Editing an antibody Fv against a PEGA domain-containing protein

The target was a PEGA domain-containing protein from Sorangium cellulosum: MLPEDLPLATGHKVPEGHGMLEVIAGSGDTLFVDGRKVGTGSVKLPLAPKDGAYEIRAKLRDEERVRFALVKAGRLTRLRIAPPWRR

The starting Fv, with its heavy and light chains each numbered sequentially, was: VH: EVKLQESGPGLVAPSQSLSITCTVSGFSLTDYEVNWVRQPPGKGLEWLGMIRISGSTAYNSALKSRLSISKDNSKSQVFLKMNSLQTDDTARYYCARAMKLRSSYGIDYWGQGTSVTVSS VL: DIELTQSPASLAVSLGQRATISCRASKSLTGKDKDGIFWYQQKPGQPPKLLIYLATYRNSGVPDRFWGSGSGTDFTLNIHPVEEEDAATYYCQHSNKNSSTFGAGTKLEIK

The predicted pose of the binder on its target:
């Protein structure tokens, strides 16, 4: 699925020039952003916009799912990643 | 709701110039590149050029001497100008949004295109 | 610059069968660009729409019966099972920061 591009809620703060990436996956998924482990299940982290989209991996055992998300300053990018047993 | 809408002259005489305006909504031209692509009737897609987020441009080398792309970020408009039209420039002209994915650029949304006929 | 050669120029496939469309790059895509091929579907009277990005990733809303493969020089788009709504022309594309190239297209007809 393509990420959602949403307003950043009033109560959320990010460093100047940053956006927020929210990745919502299964509780057993290990999550990576540009190759760096960022957590499991679901994460919300501030990221600076970069030249191009961030690469998100969700790994569960032997299964990987790769998605891409463009981060924009002052915006929330929400990405949902289905578990591997769902079509 | 990402949308791109082309507006052009329809009919152009040979040797004249073509000007097309692409009006975009649902995204900012400070976040995405815009490409121009044309398609002659019954034929394939031909890339014309792009305007990057920075405002710099790149063009199809075979057409570069006749093309100019510019934009106005505050008006959400991208402009294509092509000089010295000939009958084989008859085509549907598209503007299309692109973003960088790794080292490549993918077009994820296209306008409807506007038909341009070059005829006496 | 890279040229993209699509084959076949057209094909006719029975409902439920597999369609395979080839895109060959004139020089090998390498490194960060090794999978830099995009696939588009265009139905008559409509603009193209993105099916596959970076050779293998389906765009949102694209059914699982579409999949891409390849790297380097040889890339394919597969459709299985073929359905009536898949009748269209399919284009491959390569694009970098300085240029973009489309294949000539492959017309898929349903027998």
């Amino acid at each position: 699925m393509l990420p959602e591009d949403l307003p950043l809620a009033t109560g959320h703060k990010v460093p100047e020039g940053h956006g927020m990436l929210e990745v919502i996956a299964g509780s057993g998924d290990t999550l990576f952003v540009d190759g760096r482990k960022v957590g499991t299940g679901s994460v919300k982290l501030p990221l600076a916009p970069k030249d191009g989209a961030y690469e998100i991996r969700a790994k569960l055992r032997d299964e990987e799912r790769v998605r891409f998300a463009l981060v924009k300053a002052g915006r929330l990018t929400r990405l949902r990643i289905a578990p591997p047993w769902r079509r | 709701e990402v949308k791109l809408q082309e507006s052009g002259p329809g009919l152009v005489a040979p040797s004249q110039s073509l000007s097309i305006t692409c009006t975009v909504s649902g995204f900012s031209l400070t976040d995405y590149e815009v490409n121009w692509v044309r398609q002659p009737p019954g034929k394939g897609l031909e890339w014309l050029g792009m305007i990057r987020i920075s405002g710099s441009t790149a063009y199809n080398s075979a057409l570069k001497s006749r093309l100019s792309i510019s934009k106005d970020n505050s008006k959400s408009q991208v402009f294509l100008k092509m000089n010295s039209l000939q009958t084989d420039d008859t085509a549907r002209y598209y503007c299309a949004r692109a973003m960088k994915l790794r080292s490549s650029y993918g077009i994820d949304y296209w306008g409807q295109g506007t038909s341009v006929t070059v005829s006496s | 610059d890279i040229e993209l050669t699509q084959s076949p120029a057209s094909l006719a496939v029975s409902l439920g069968q597999r369609a395979t469309i080839s895109c060959r790059a004139s020089k090998s895509l390498t490194g960060k660009d090794k999978d830099g091929i995009f696939w588009y579907q265009q139905k008559p009277g409509q603009p193209p729409k993105l099916l596959i990005y970076l050779a293998t990733y389906r765009n949102s809303g694209v059914p699982d019966r579409f999949w891409g493969s390849g790297s380097g020089t040889d890339f394919t788009l597969n459709i299985h099972p073929v359905e009536e709504e898949d009748a269209a022309t399919y284009y491959c594309q390569h694009s970098n920061k300085n240029s973009s190239t489309f294949g000539a297209g492959t017309k898929l007809e349903i027998k």

All structures and effects on binding described here were predicted by computer, and none was measured.

The first mutant combined heavy K100L with light T56S, and computed binding fell sharply. In the starting design, K100 in CDR-H3 lay against target D51 and G52, formed a salt bridge with D51 and made a backbone-to-backbone hydrogen bond with target A53. T56 in CDR-L2 had no consistent contact. The mutant could not be placed reliably on the target. Leucine cannot pair with an aspartate, which made it the likelier culprit, but this pair did not separate the edits. The starting design remained the current lead.

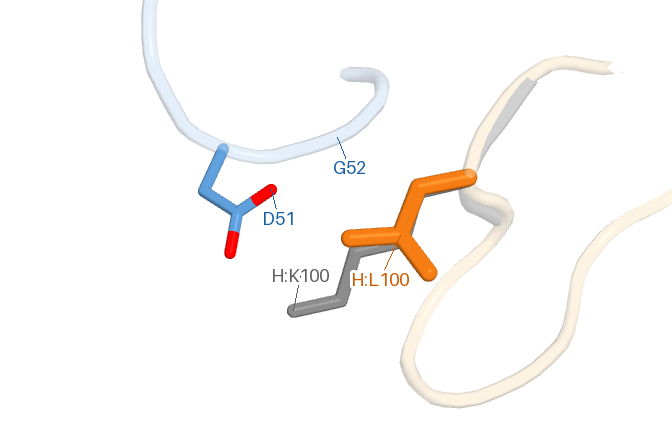
Heavy K100L overlaid on the earlier pose near target D51 and G52, with the old side chain gray, the new one orange and target residues blue. Only one of the repeated predictions is pictured each time, with dashes for its possible hydrogen bonds; the text follows the consensus of the predictions, so the two can differ.

Light L54Y with light Y57W was predicted to be severely damaging. Both positions lay in CDR-L2 and faced a target strand, where L54 touched F68 and Y57 covered V66 and F68. With both side chains enlarged, no dependable pose emerged. The hydrophobic patch may have lacked room for the added bulk, though either edit could have been responsible.

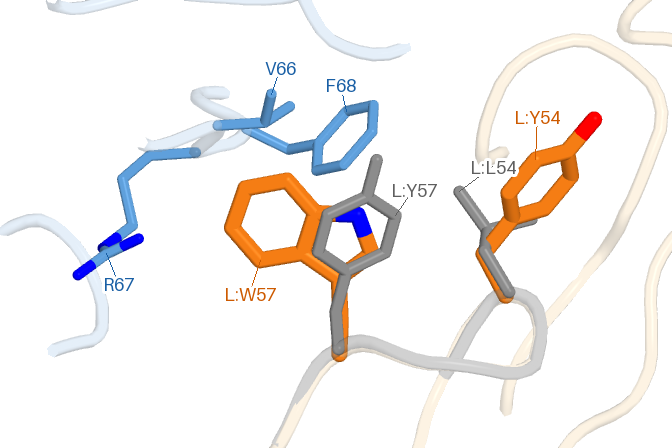
Light L54Y and Y57W overlaid on the earlier pose, with target V66, R67 and F68.

A mutant pairing heavy Y109E with light Y57W underperformed badly in silico. Y109, at the end of CDR-H3, had only grazed target L2, and the edit replaced its ring with a negative charge. The complex became too uncertain to read new contacts from. Tryptophan was common to this mutant and the previous one, which cast suspicion on it without isolating its effect.

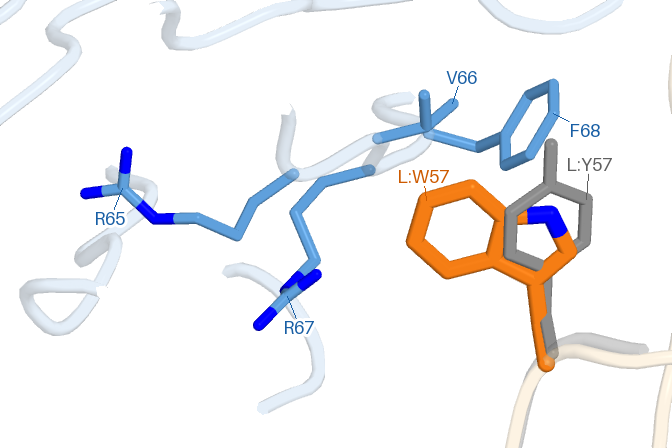
Light Y57W overlaid on the earlier pose beside target R65, V66, R67 and F68.

With heavy D31M and heavy K100R, computed binding dropped steeply. D31 in CDR-H1 had rested against target K72, and methionine removed a negative charge beside that lysine. Arginine kept the positive charge at heavy 100 but ended in a broader, flatter group. The binder had no trustworthy placement, so keeping that charge was not enough, at least in the company of D31M.

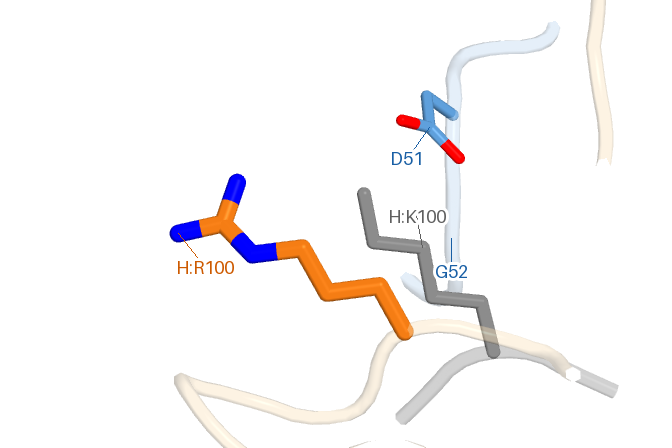
Heavy K100R next to target D51 and G52.

Light Y57F, made alone, was predicted to be tolerated, scoring about level with the current lead. Phenylalanine covered target V66 and F68 just as tyrosine had, suggesting that the ring made the contact and the hydroxyl added little. With no gain, the edit was not carried forward.

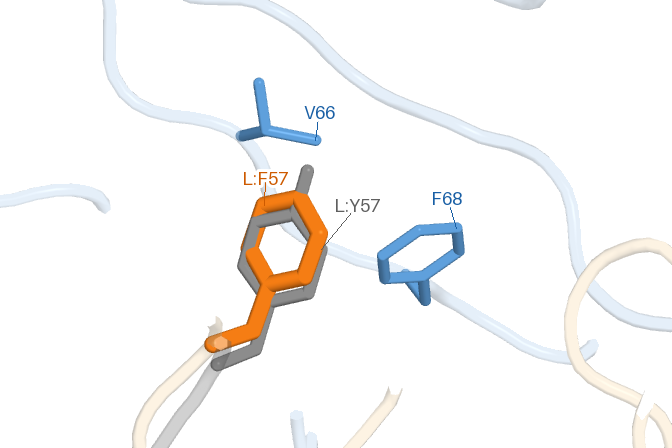
Light Y57F against target V66 and F68.

Heavy G106T outperformed the current lead in silico. Neither the glycine nor the threonine at this CDR-H3 position held a lasting contact with the target, so the contacts did not explain the gain. Threonine allows far fewer backbone conformations than glycine and may have steadied the loop that presented heavy K100, L101 and R102. This mutant became the current lead.

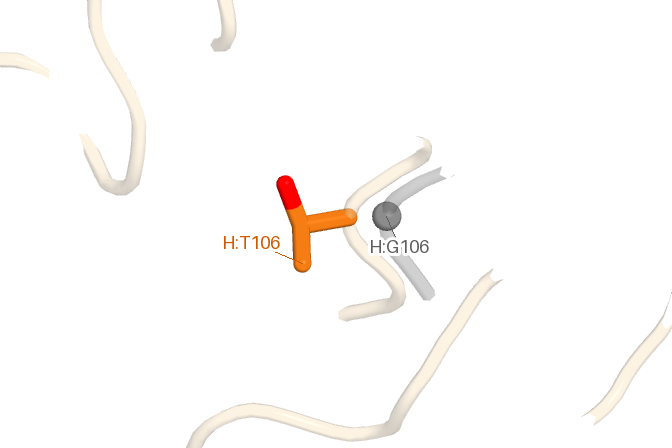
Heavy G106T, with no target residue close enough to be drawn.

Heavy K100L was then made by itself on the new lead, and computed binding went down a long way. The lysine's contacts with target D51, G52 and A53 gave way to an unreliable pose. This time the loss belonged to one edit. A branched, greasy side chain apparently made a poor substitute for a long, flexible, charged one beside this acidic loop.

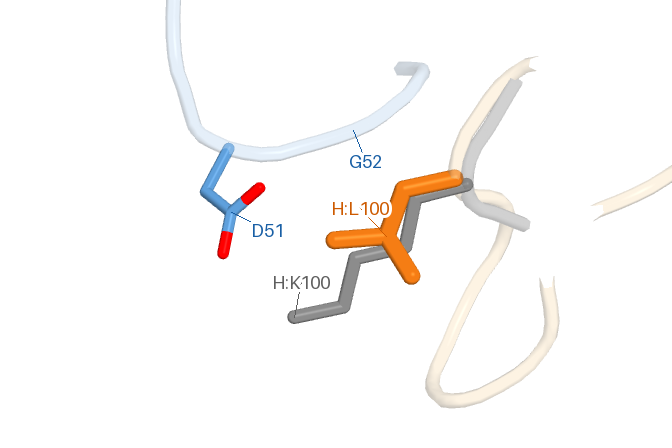
Heavy K100L overlaid on the earlier pose at target D51 and G52.

Heavy L101I together with light Y57W underperformed in silico. Isoleucine still touched target F68, as leucine had, but tryptophan kept only the contact with target V66. Heavy R102 also left F68, while escaping its close approach to the like-charged target R57. Elsewhere, light S60 gained a hydrogen bond to the backbone of target M1, and heavy D31 came unfavorably near target D5. Thinner coverage of F68 was a plausible cause of the decline, though it could not be assigned to either edit.

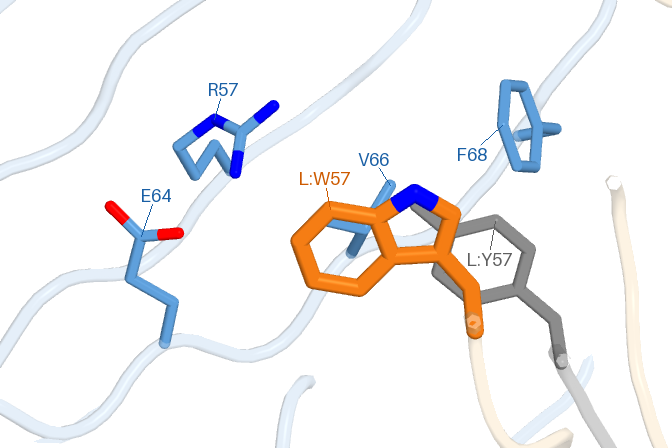
Light Y57W among target R57, E64, V66 and F68.

Light A55G left computed binding essentially unchanged. Although it sat in CDR-L2 right after L54, neither alanine nor glycine engaged the target consistently. The methyl group seemed dispensable, and the current lead stayed as it was.

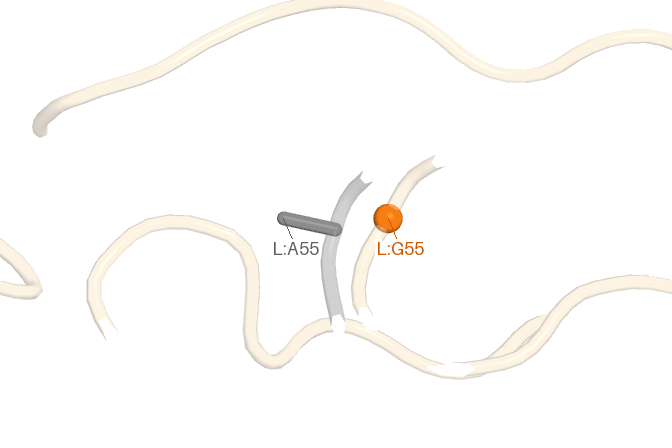
Light A55G, with no target residue near enough to be shown.

The combination of heavy D31S and heavy R102L was predicted to be highly damaging. R102 in CDR-H3 had formed a salt bridge with target E55 and leaned on F68, at the price of lying near target R57. Leucine would have removed that repulsion but also the salt bridge, while serine removed the acid beside target K72. No convincing complex was modelled. Lost charge complementarity at either site could have accounted for it.

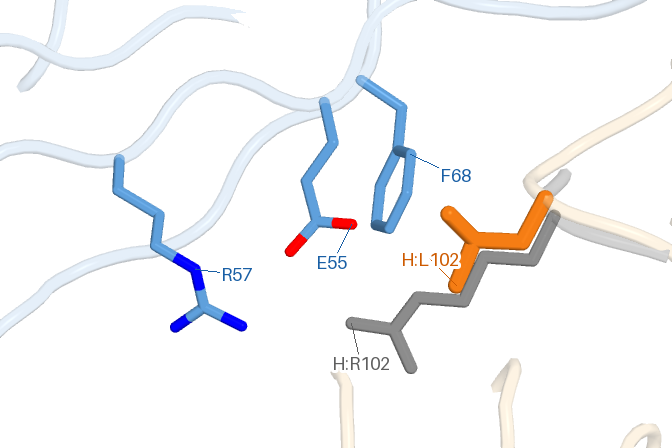
Heavy R102L overlaid on the earlier pose, with target E55, R57 and F68.

Computed binding fell far below the current lead for heavy M99E with light Y57N. M99 in CDR-H3 had lain against target L70, and Y57 against target V66 and F68. The mutant's pose was too doubtful to interpret. Both edits put polar groups where nonpolar surfaces had met, probably a poor exchange, though their shares of the loss were unknown.

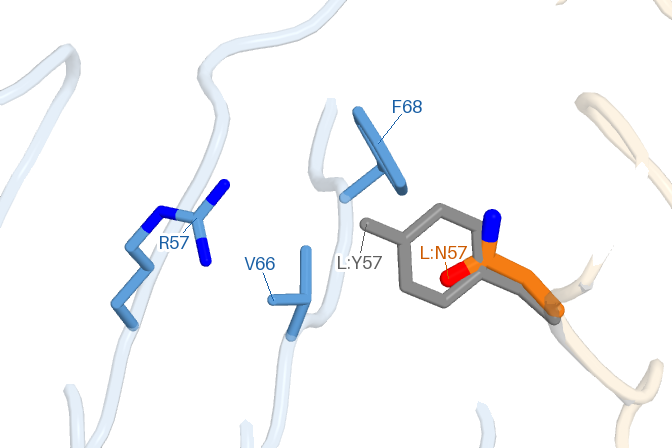
Light Y57N overlaid on the earlier pose near target R57, V66 and F68.

Heavy E33A with heavy M99V sent computed binding up by a wide margin. Position 33 in CDR-H1 had no persistent target contact before or after, and valine only brushed target A53 and L70, where methionine had sat firmly on L70. The new contacts appeared around target D51. Heavy I53 in CDR-H2 and heavy Y105 in CDR-H3 both closed against it, and Y105 hydrogen-bonded to it. Heavy K100 stayed in contact but lost its salt bridge, so that bond was evidently not essential in this setting. Removing an acid and shortening a side chain may have let the acidic target loop settle differently against the heavy chain. Neither edit was tested alone, and both went into the current lead.

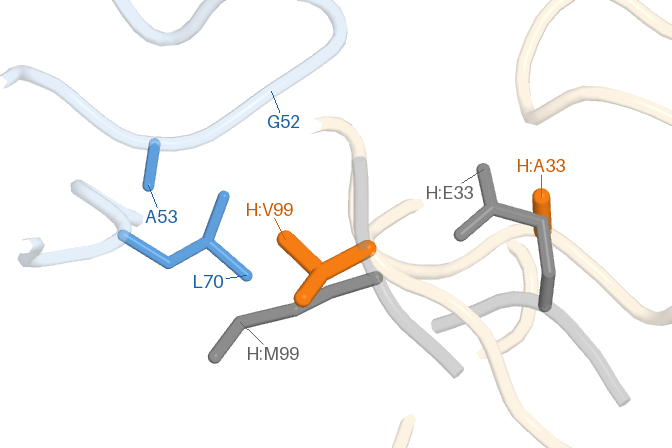
Heavy M99V and E33A, with target G52, A53 and L70.

On that background, heavy V99S underperformed by a large margin in silico. Valine's light touch on target A53 and L70 disappeared with serine. The penalty was large for so slight a contact, hinting that a nonpolar side chain here also supported the shape of CDR-H3. That reading fitted both methionine and valine, as well as the poor showing of the mutant carrying glutamate.

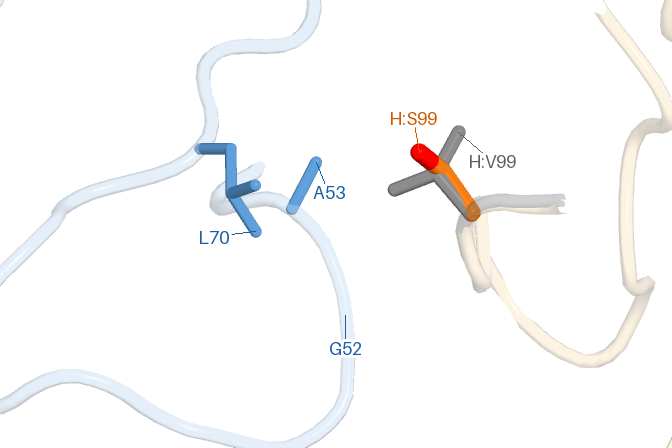
Heavy V99S near target G52, A53 and L70.

Computed binding went down with light L54I. Isoleucine still met target F68, so the contacts offered no clear reason. Moving the branch closer to the backbone may have spoiled the fit against the ring, and leucine was retained.

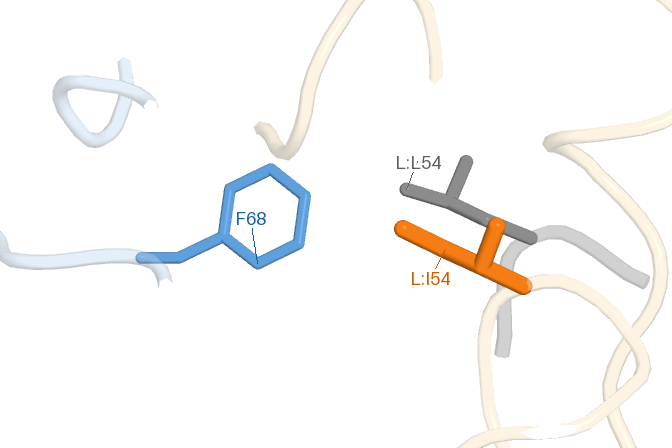
Light L54I beside target F68.

Light S60N was predicted to be tolerated but brought no clear advantage. Asparagine touched target L2 just as serine had, suggesting that this edge of CDR-L2 accepted either small polar residue. The edit was not kept.

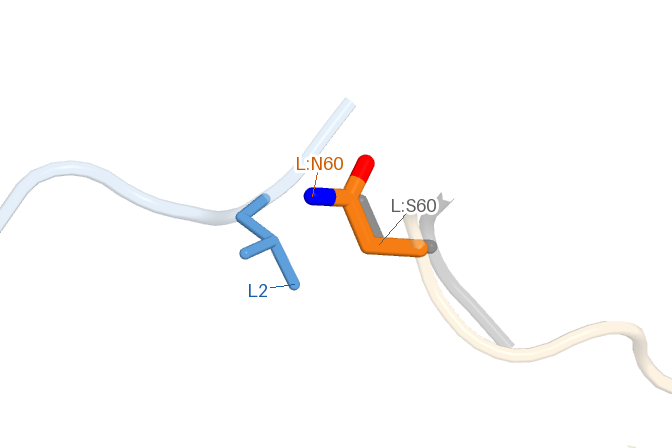
Light S60N beside target L2.

The best design overall carried heavy E33A, M99V and G106T with an unchanged light chain. It far outperformed the start in silico, and its interface was modelled with confidence.

Its sequence was: VH: EVKLQESGPGLVAPSQSLSITCTVSGFSLTDYAVNWVRQPPGKGLEWLGMIRISGSTAYNSALKSRLSISKDNSKSQVFLKMNSLQTDDTARYYCARAVKLRSSYTIDYWGQGTSVTVSS VL: DIELTQSPASLAVSLGQRATISCRASKSLTGKDKDGIFWYQQKPGQPPKLLIYLATYRNSGVPDRFWGSGSGTDFTLNIHPVEEEDAATYYCQHSNKNSSTFGAGTKLEIK

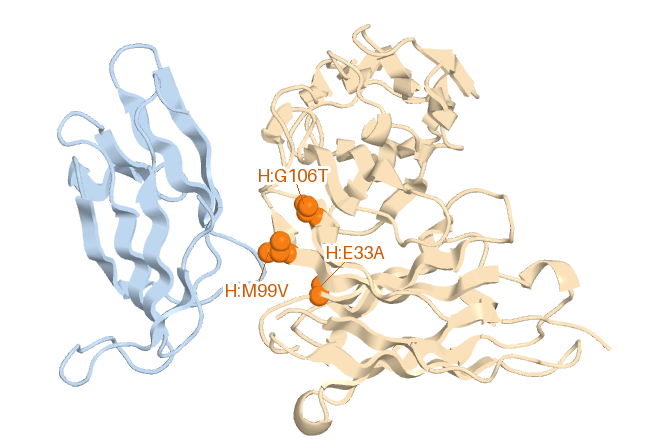
The whole final complex, with the target pale blue, the binder pale orange and the side chains that differ from the start as orange spheres.

Taken together, the predictions favored a binder that covered the target's hydrophobic patch and met the charges around it. Target F68 was enclosed by heavy L101 and R102 and by light L54 and the framework residue Y53, with leucine preferred to isoleucine at light 54. Light 57, over target V66, suited tyrosine and, in an earlier lead, phenylalanine. Target D51 was held by heavy I53, K100 and Y105, with K100 also pairing with the backbone of target A53. Heavy R102 supplied the salt bridge to target E55, heavy Y32 met target L70 and K72, and heavy D31 lay against K72. Behind these contacts, the predictions favored threonine over glycine at heavy 106, and alanine at heavy 33 together with valine at heavy 99.

The clearest things to avoid, by these predictions, were leucine at heavy 100 and serine at heavy 99. Larger aromatics in CDR-L2, asparagine at light 57 and removal of the charges at heavy 31 or 102 also looked unfavorable, but each was seen only alongside another edit.